# A nanobody against transcription elongation factor 1 homolog

An exposed strand edge offers backbone groups that need hydrogen-bond partners, while nonpolar side chains favor shelter from water. This site on transcription elongation factor 1 homolog, from Dikarya, presented both, flanked by loops and a helix. The chemical problem was to satisfy them with a single nanobody surface.

Target sequence: MGKRKAARKPTGPKKDKTTLPKTFECLFCSRNDAVQVKLDQKNGMGYLNCKVCNMRFESTINSLTAPVDLYHDWIDANDEVNFPQQKKKRVEDRPPASDEED

Starting nanobody: QVQLQESGGGLVQPGGSLRLSCAASGFTFSDAYMSWVRQAPGEGREWVSGIDSGDGGADYADSVKGRFTIARDNVKNTLYLLMDSLKSDDTAVYYCAKKDLVELPGGVISAFSWGQGTQVTVSS

Predicted structure:
Amino acid sequence: MGKRKAARKPTGPKKDKTTLPKTFECLFCSRNDAVQVKLDQKNGMGYLNCKVCNMRFESTINSLTAPVDLYHDWIDANDEVNFPQQKKKRVEDRPPASDEED
Amino acid sequence: QVQLQESGGGLVQPGGSLRLSCAASGFTFSDAYMSWVRQAPGEGREWVSGIDSGDGGADYADSVKGRFTIARDNVKNTLYLLMDSLKSDDTAVYYCAKKDLVELPGGVISAFSWGQGTQVTVSS
Repeated sequence: MGKRKAARKPTGPKKDKTTLPKTFECLFCSRNDAVQVKLDQKNGMGYLNCKVCNMRFESTINSLTAPVDLYHDWIDANDEVNFPQQKKKRVEDRPPASDEED
Repeated sequence: QVQLQESGGGLVQPGGSLRLSCAASGFTFSDAYMSWVRQAPGEGREWVSGIDSGDGGADYADSVKGRFTIARDNVKNTLYLLMDSLKSDDTAVYYCAKKDLVELPGGVISAFSWGQGTQVTVSS
């Protein structure tokens, strides 16, 4: 009988037309919409990969994380891992006293 | 210590061909995902092609698909890029790259170890 199949089926597909992007430009191959983000809110993990050049990023997330947030986390982490010397200059360019008081 | 040495670049005319080589040492080459990345003057690095260790699957950027072929020789620890039908837009420094997964607090990220690059110039 499969009762309740209709009731179980779909909370997700009832989306408004206003959706946040889930695909992005790749940092390495520059392909538009090649970076895919999957958020596993149940397990608290986000997954990002480029389907063209196979670059990967995985990170913990919370209930407020949107796909664009994970994408920005990837950009920051990539700068630290691949370009650590240049990343430190960015932090020093800001007024340190103002940032600390905020 | 990961070491990657590219060679085989040069000056060619449009429509020409080149074979790039990358001698690898300091890691188990057959276990590694390897790729070619290029950088044109004044631009960021652009991934060109990659080849998997396990199933040997290869992927290509759309801009080179059908013209370039990536290959690996796990006996000689050498990565190749066979480049056919070269265009002026292919002018760049080509880097051999070994992909690693690096652990982060709460996750992982792909990172590349790079060679010094070999210059390819496509010009009449």

All structures and binding outcomes described here came from computation, not measurement. Numbering is sequential along each chain rather than by an antibody scheme, and every mutation belongs to the binder.

In the starting model, the binder's third complementarity-determining loop, CDR3, ran along the strand, with Gly106, Val108 and Ser110 pairing backbone to backbone with target Thr60, Glu58 and Arg56. Binder Ile109 lay between strand and helix, and framework Trp47 covered target Phe28, Cys29, Val52 and Cys53.

## The strand edge and neighboring loops

The first variant, Tyr33 to Phe with Phe112 to Leu, was predicted to leave binding about the same. Losing the hydroxyl at 33 exchanged a hydrogen bond to the target Cys53 backbone for nonpolar contact. Leu112 still met target Phe28 and Met55, and both it and binder Ser110 gained backbone hydrogen bonds to target Asn82. The starting design was retained.

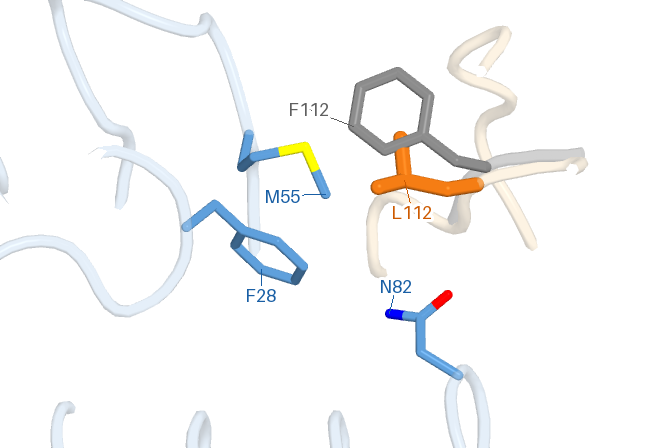
Phe112 to Leu, with the old side chain gray, the new one orange, and target Phe28, Met55 and Asn82 blue. Here and below, any dashes link polar atoms that lie close in one sampled model; the text goes by what most predictions agree on, which may be fewer bonds.

Ala111 to Leu with Phe112 to Val was predicted to diminish binding greatly. Ala111 had grazed target Val81 and Asn82, and Phe112 had covered target Phe28 and Met55. No reliable bound arrangement emerged, so crowding at 111 and insufficient reach at 112 remained conjectures.

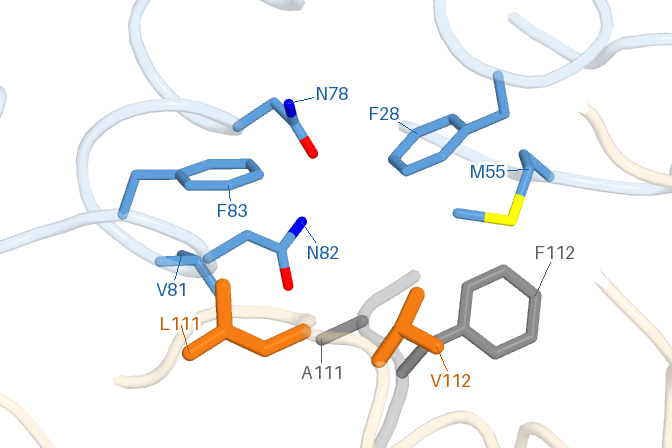
Phe112 to Val and Ala111 to Leu, laid onto the earlier pose near target Phe28, Met55, Val81 and Asn82.

Combining Tyr33 to Phe, Gly57 to Ser and Val108 to Thr made little difference to predicted binding. Phe33 again traded its hydrogen bond for packing, and binder position 57 stayed clear of the target. Thr108 lost valine's packing against target Glu58 but kept the backbone pairing, while binder Ser110 again bonded to target Asn82. The variant was set aside.

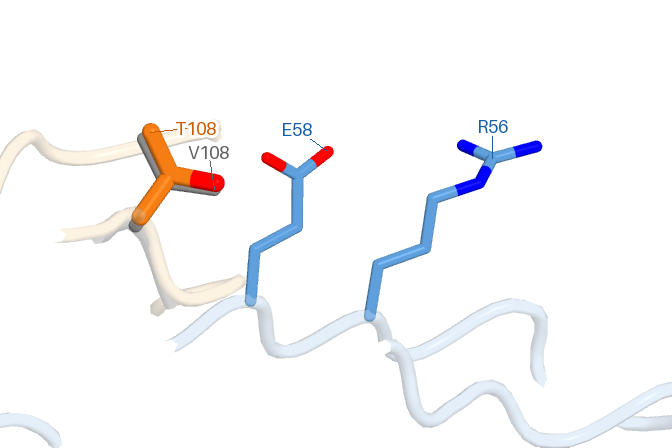
Val108 to Thr beside target Arg56 and Glu58.

Together, Tyr33 to Trp, Lys99 to Arg and Ser110 to Trp were predicted to diminish binding sharply. The original residues had hydrogen-bonded to the target backbone at Cys53, Asn54 and Arg56, respectively, and the variant could not be placed with confidence. Every replacement was larger, suggesting crowding somewhere along this edge.

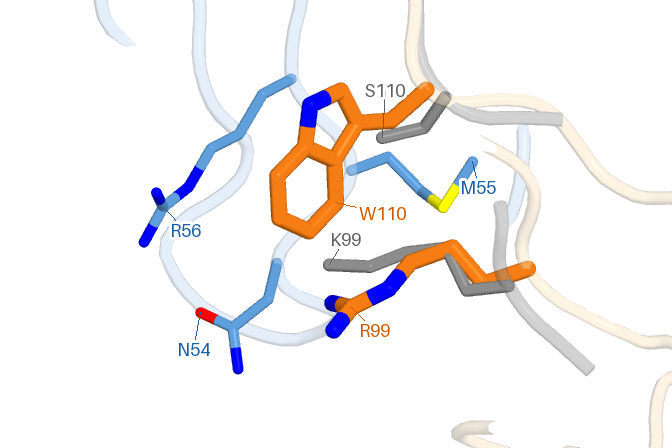
Ser110 to Trp and Lys99 to Arg near target Asn54, Met55 and Arg56.

A variant carrying Lys99 to Asn, Val108 to Thr and Phe112 to Leu was predicted to boost binding, and became the best design so far. The shorter, neutral Asn99 lost lysine's bond to the target Asn54 backbone and only brushed that region. Thr108 preserved the strand pairing, and binder Leu112 and Ser110 gained backbone bonds to target Asn82. Those bonds had also appeared without benefit in the first variant, so they did not explain the gain alone.

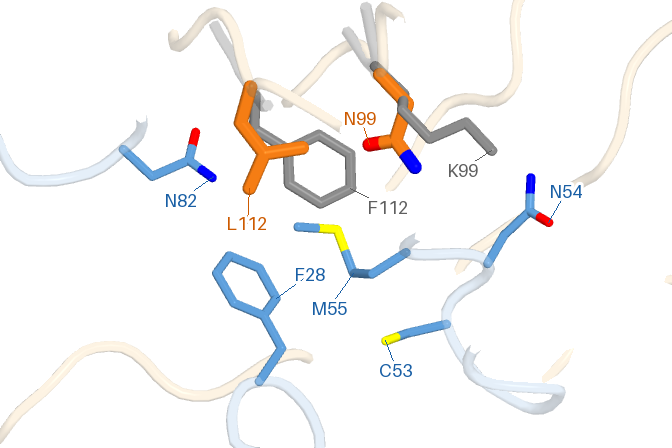
Phe112 to Leu and Lys99 to Asn with target Phe28, Cys53, Asn54, Met55 and Asn82.

On that background, Tyr33 to Phe with Pro105 to Thr was predicted to boost binding further, and both were carried forward. Here tyrosine and phenylalanine alike rested against target Cys53 and Asn54, while position 105 made no lasting contact. Shedding an unused hydroxyl or freeing the loop from proline's constraint might have helped, but the contacts showed no clear cause.

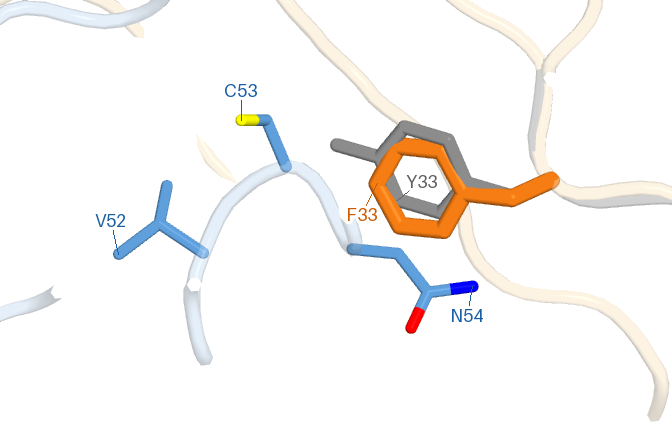
Tyr33 to Phe near target Val52, Cys53 and Asn54, with the old binder laid onto the new pose.

## The nonpolar patches and their rim

Phe33 to Asn, Ile109 to Val and Leu112 to Tyr were jointly predicted to diminish binding severely. Asn33 barely reached target Asn54, and Val109, one carbon smaller than isoleucine, lost target Trp74 and Asn78. Tyr112 gave up the backbone bond to target Asn82. Elsewhere, binder Trp47 parted from target Phe28, and binder Asp59 from target Arg31 and Val52, suggesting a widely disturbed fit.

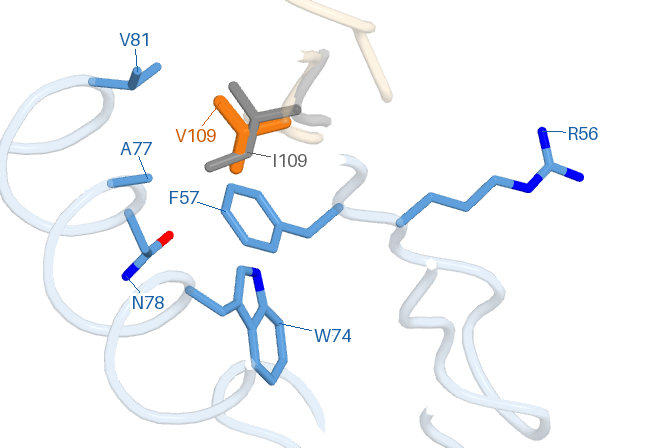
Ile109 to Val among target Phe57, Trp74, Ala77, Asn78 and Val81.

With Phe33 to Trp, Glu103 to Ile and Leu112 to Phe, predicted binding was greatly diminished. Trp33 kept the same target neighbors, and position 103 remained out of steady contact. Phe112 met target Phe28 and Met55 but lacked the bond to Asn82, and the binder shifted its pose, perhaps to accommodate the bulkier side chains.

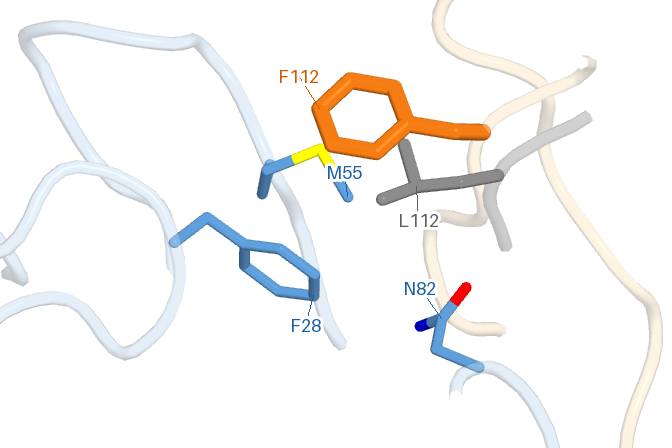
Leu112 to Phe beside target Phe28, Met55 and Asn82.

The combination of Phe33 to Gly, Asp59 to Gly and Ala111 to Gly was predicted to diminish binding heavily, and gave no dependable complex. It removed the ring lying against target Cys53 and Asn54, the carboxylate paired with target Arg31, and a methyl group near the helix. Lost contacts and added backbone flexibility could both have contributed.

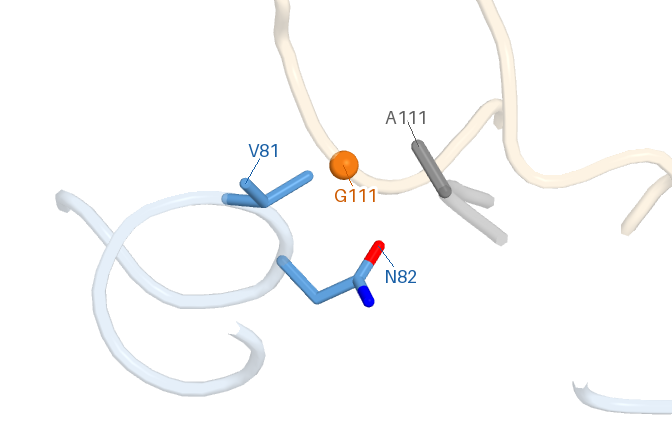
Ala111 to Gly, laid onto the earlier pose beside target Val81 and Asn82.

In CDR2, Ser53 to Gly with Asp55 to Thr was predicted to boost binding, making this variant the best design so far. Neither position touched the target steadily before or after, so direct contacts offered no explanation. An indirect effect through loop shape or the removal of a negative charge was possible.

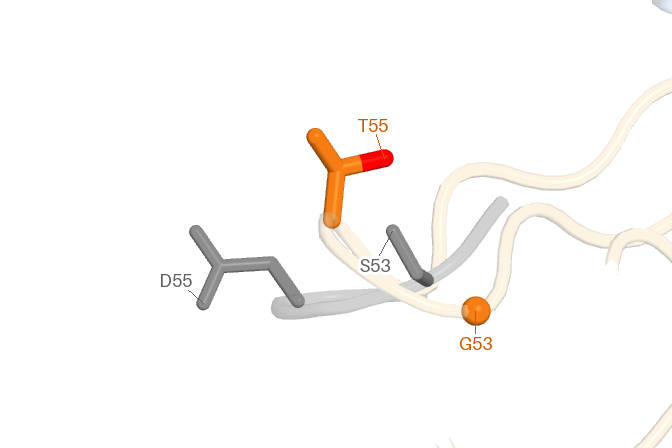
Ser53 to Gly and Asp55 to Thr, with no target residue near enough to draw.

Val102 to Tyr with Ile109 to Lys was predicted to diminish binding drastically, leaving no trustworthy pose. Val102 had only skimmed target Val81, whereas Ile109 had nestled among target Phe57, Trp74, Ala77, Asn78 and Val81. Burying a charge in that largely nonpolar pocket would probably be costly, although the larger tyrosine may also have interfered.

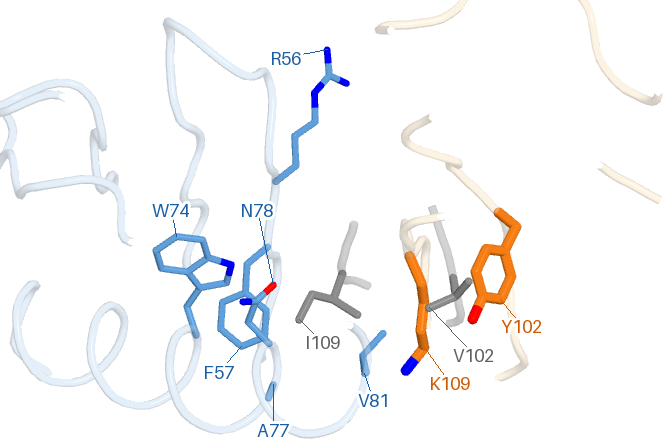
Ile109 to Lys and Val102 to Tyr, laid onto the earlier pose near target Phe57, Trp74 and Val81.

After Phe33 to Thr and Leu104 to Ile, predicted binding was essentially unchanged. Thr33 made only glancing contact with target Cys53 and Asn54, while Ile104 settled more closely against target Phe57. Binder Asp52 and Thr108 gained hydrogen bonds to target Asn54 and Glu58, but binder Asn99 lost one it had by then formed to target Cys53. Gains and losses apparently balanced, and neither mutation was kept.

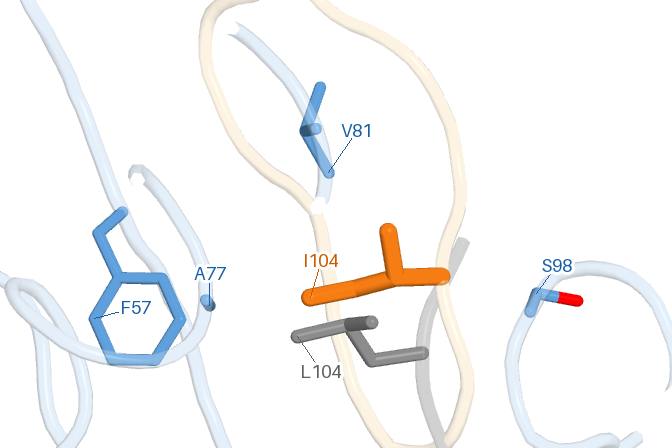
Leu104 to Ile near target Phe57, Ala77 and Val81.

## The charged loop and the pocket beside the helix

Ser35 to Asp with Asp59 to Ile was predicted to diminish binding by a wide margin. Position 35 still grazed target Phe28, now putting a charge near that ring. Ile59 touched target Cys53 but could not maintain the salt bridge to target Arg31. Binder Asp62 took up that pairing, apparently without making up for the other changes, which included the loss of binder Phe33's packing and Tyr60's backbone bond to the same arginine.

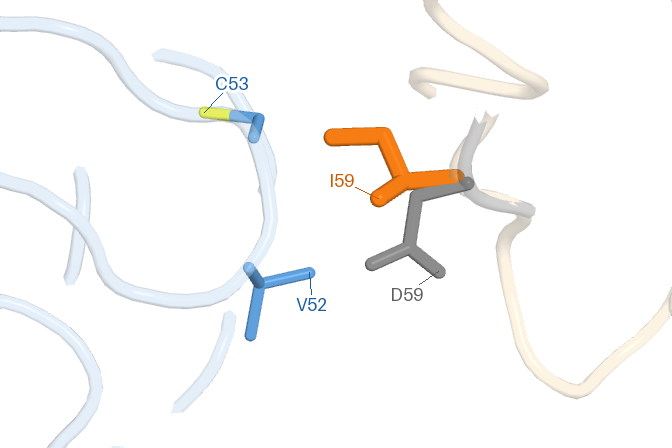
Asp59 to Ile beside target Val52 and Cys53, with the old binder laid onto the new pose.

Pairing Asn99 to Pro with Ile109 to Val was predicted to diminish binding. Proline lacked the amide that had bonded to the target backbone at Cys53 and Asn54, and valine again fell short of target Trp74 and Asn78. New contacts from binder Leu101 and Thr108 along the strand seemed insufficient to compensate.

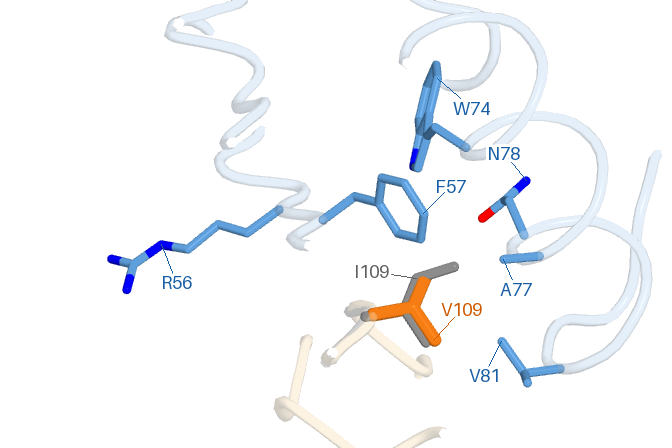
Ile109 to Val with target Phe57, Trp74, Ala77, Asn78 and Val81.

A variant with Phe33 to Leu, Asp59 to Arg and Ile109 to Pro was predicted to diminish binding greatly. Without a credible pose, the causes could only be inferred. Arginine put a positive charge where aspartate had paired with target Arg31, and proline may have both underfilled the pocket and distorted the paired strand. Leucine also removed the ring beside target Cys53.

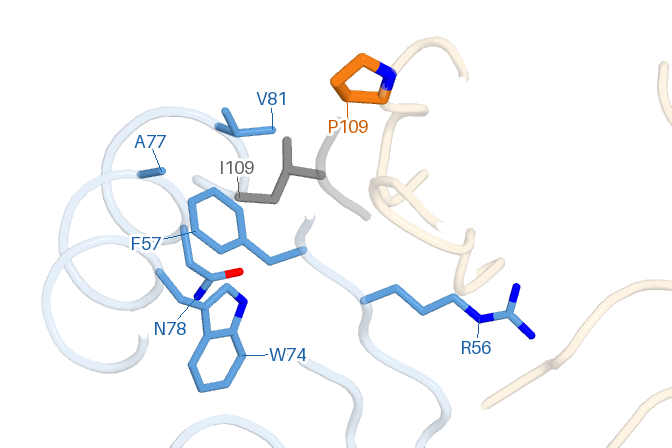
Ile109 to Pro, laid onto the earlier pose among target Phe57, Trp74, Ala77 and Val81.

## The CDR3 face

Leu101 to Asn with Leu112 to Gln was predicted to diminish binding steeply. Where leucine had hardly reached target Arg56, Asn101 bonded to the target backbone at Asn54 and Arg56. Gln112 kept its backbone bond but lost packing against target Met55 and Asn82, and binder Val37 and Trp114 drew away from target Phe28. The added hydrogen bonds apparently could not offset a loosened nonpolar cluster.

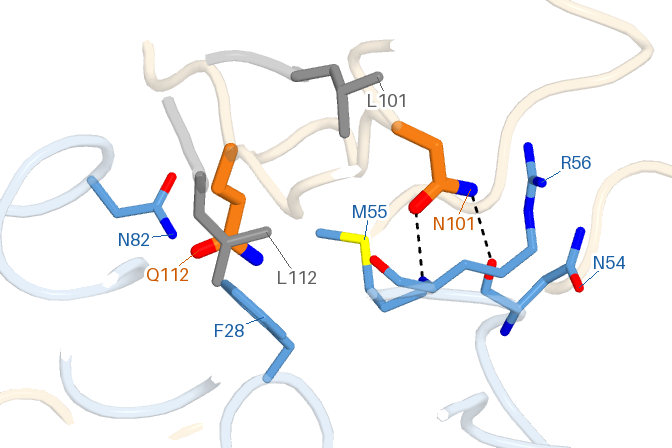
Leu112 to Gln and Leu101 to Asn near target Phe28, Asn54, Met55, Arg56 and Asn82.

For Gly107 to His with Ile109 to Asn, the prediction was much diminished binding. Histidine lay against target Phe57 and Ser59, where glycine had made little contact, but Asn109 retained only target Phe57 from the pocket. This was consistent with a need for nonpolar bulk at 109, though histidine might also have strained the loop.

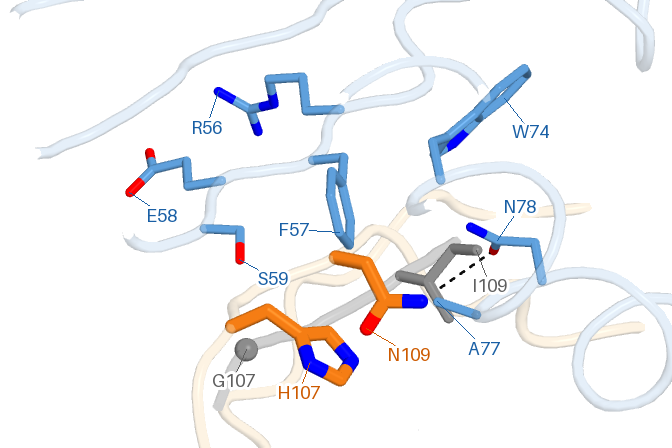
Ile109 to Asn and Gly107 to His beside target Phe57, Ser59, Trp74 and Ala77.

Asn99 to Gly with Ser110 to Phe was predicted to diminish binding severely, and no convincing complex formed in the model. Glycine removed the amide that had reached target Cys53 and Asn54. Ser110 had sat against target Met55 and bonded to the Arg56 backbone, where a ring, like the earlier tryptophan, may not have fitted.

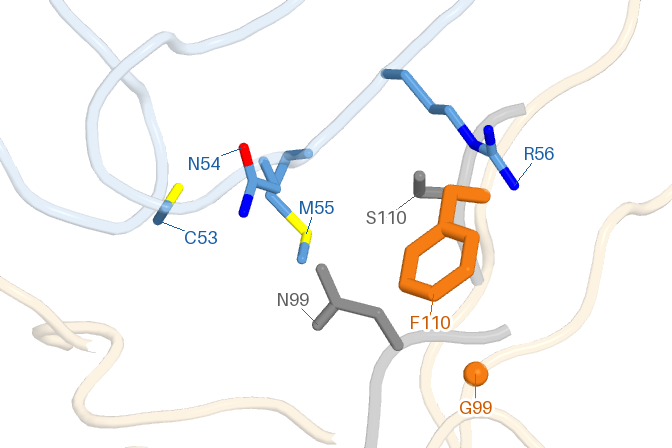
Ser110 to Phe and Asn99 to Gly along target Cys53, Asn54, Met55 and Arg56.

## The whole interface

The best design overall carried Tyr33 to Phe, Ser53 to Gly, Asp55 to Thr, Lys99 to Asn, Pro105 to Thr, Val108 to Thr and Phe112 to Leu. Together these were predicted to boost binding greatly over the start, with a confidently modelled interface.

Final nanobody: QVQLQESGGGLVQPGGSLRLSCAASGFTFSDAFMSWVRQAPGEGREWVSGIDGGTGGADYADSVKGRFTIARDNVKNTLYLLMDSLKSDDTAVYYCAKNDLVELTGGTISALSWGQGTQVTVSS

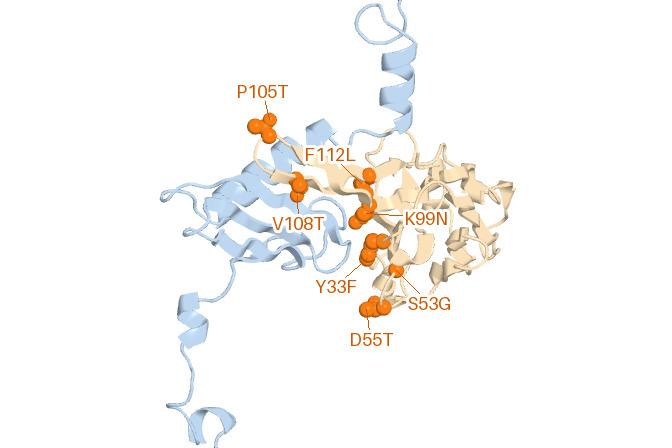
The final complex, with the target pale blue, the binder pale orange, and side chains that differ from the start as orange spheres.

The predictions favored a binder that paired its backbone with the target strand through positions 106, 108 and 110, with nonpolar anchors alongside. Isoleucine at 109 filled the pocket between strand and helix, while leucine at 112 joined framework Val37, Trp47 and Trp114 around target Phe28. Around these anchors, the favored binder had a small serine at 110, an asparagine at 99 bonding to the target backbone, a phenylalanine at 33, and an acidic residue at 59 facing target Arg31.

Because mutations always came in groups, these individual preferences remained inferences. On that evidence, the predictions favored avoiding smaller, polar or charged residues at 109, rings at 110, polar side chains at 112, and loss of the negative charge at 59.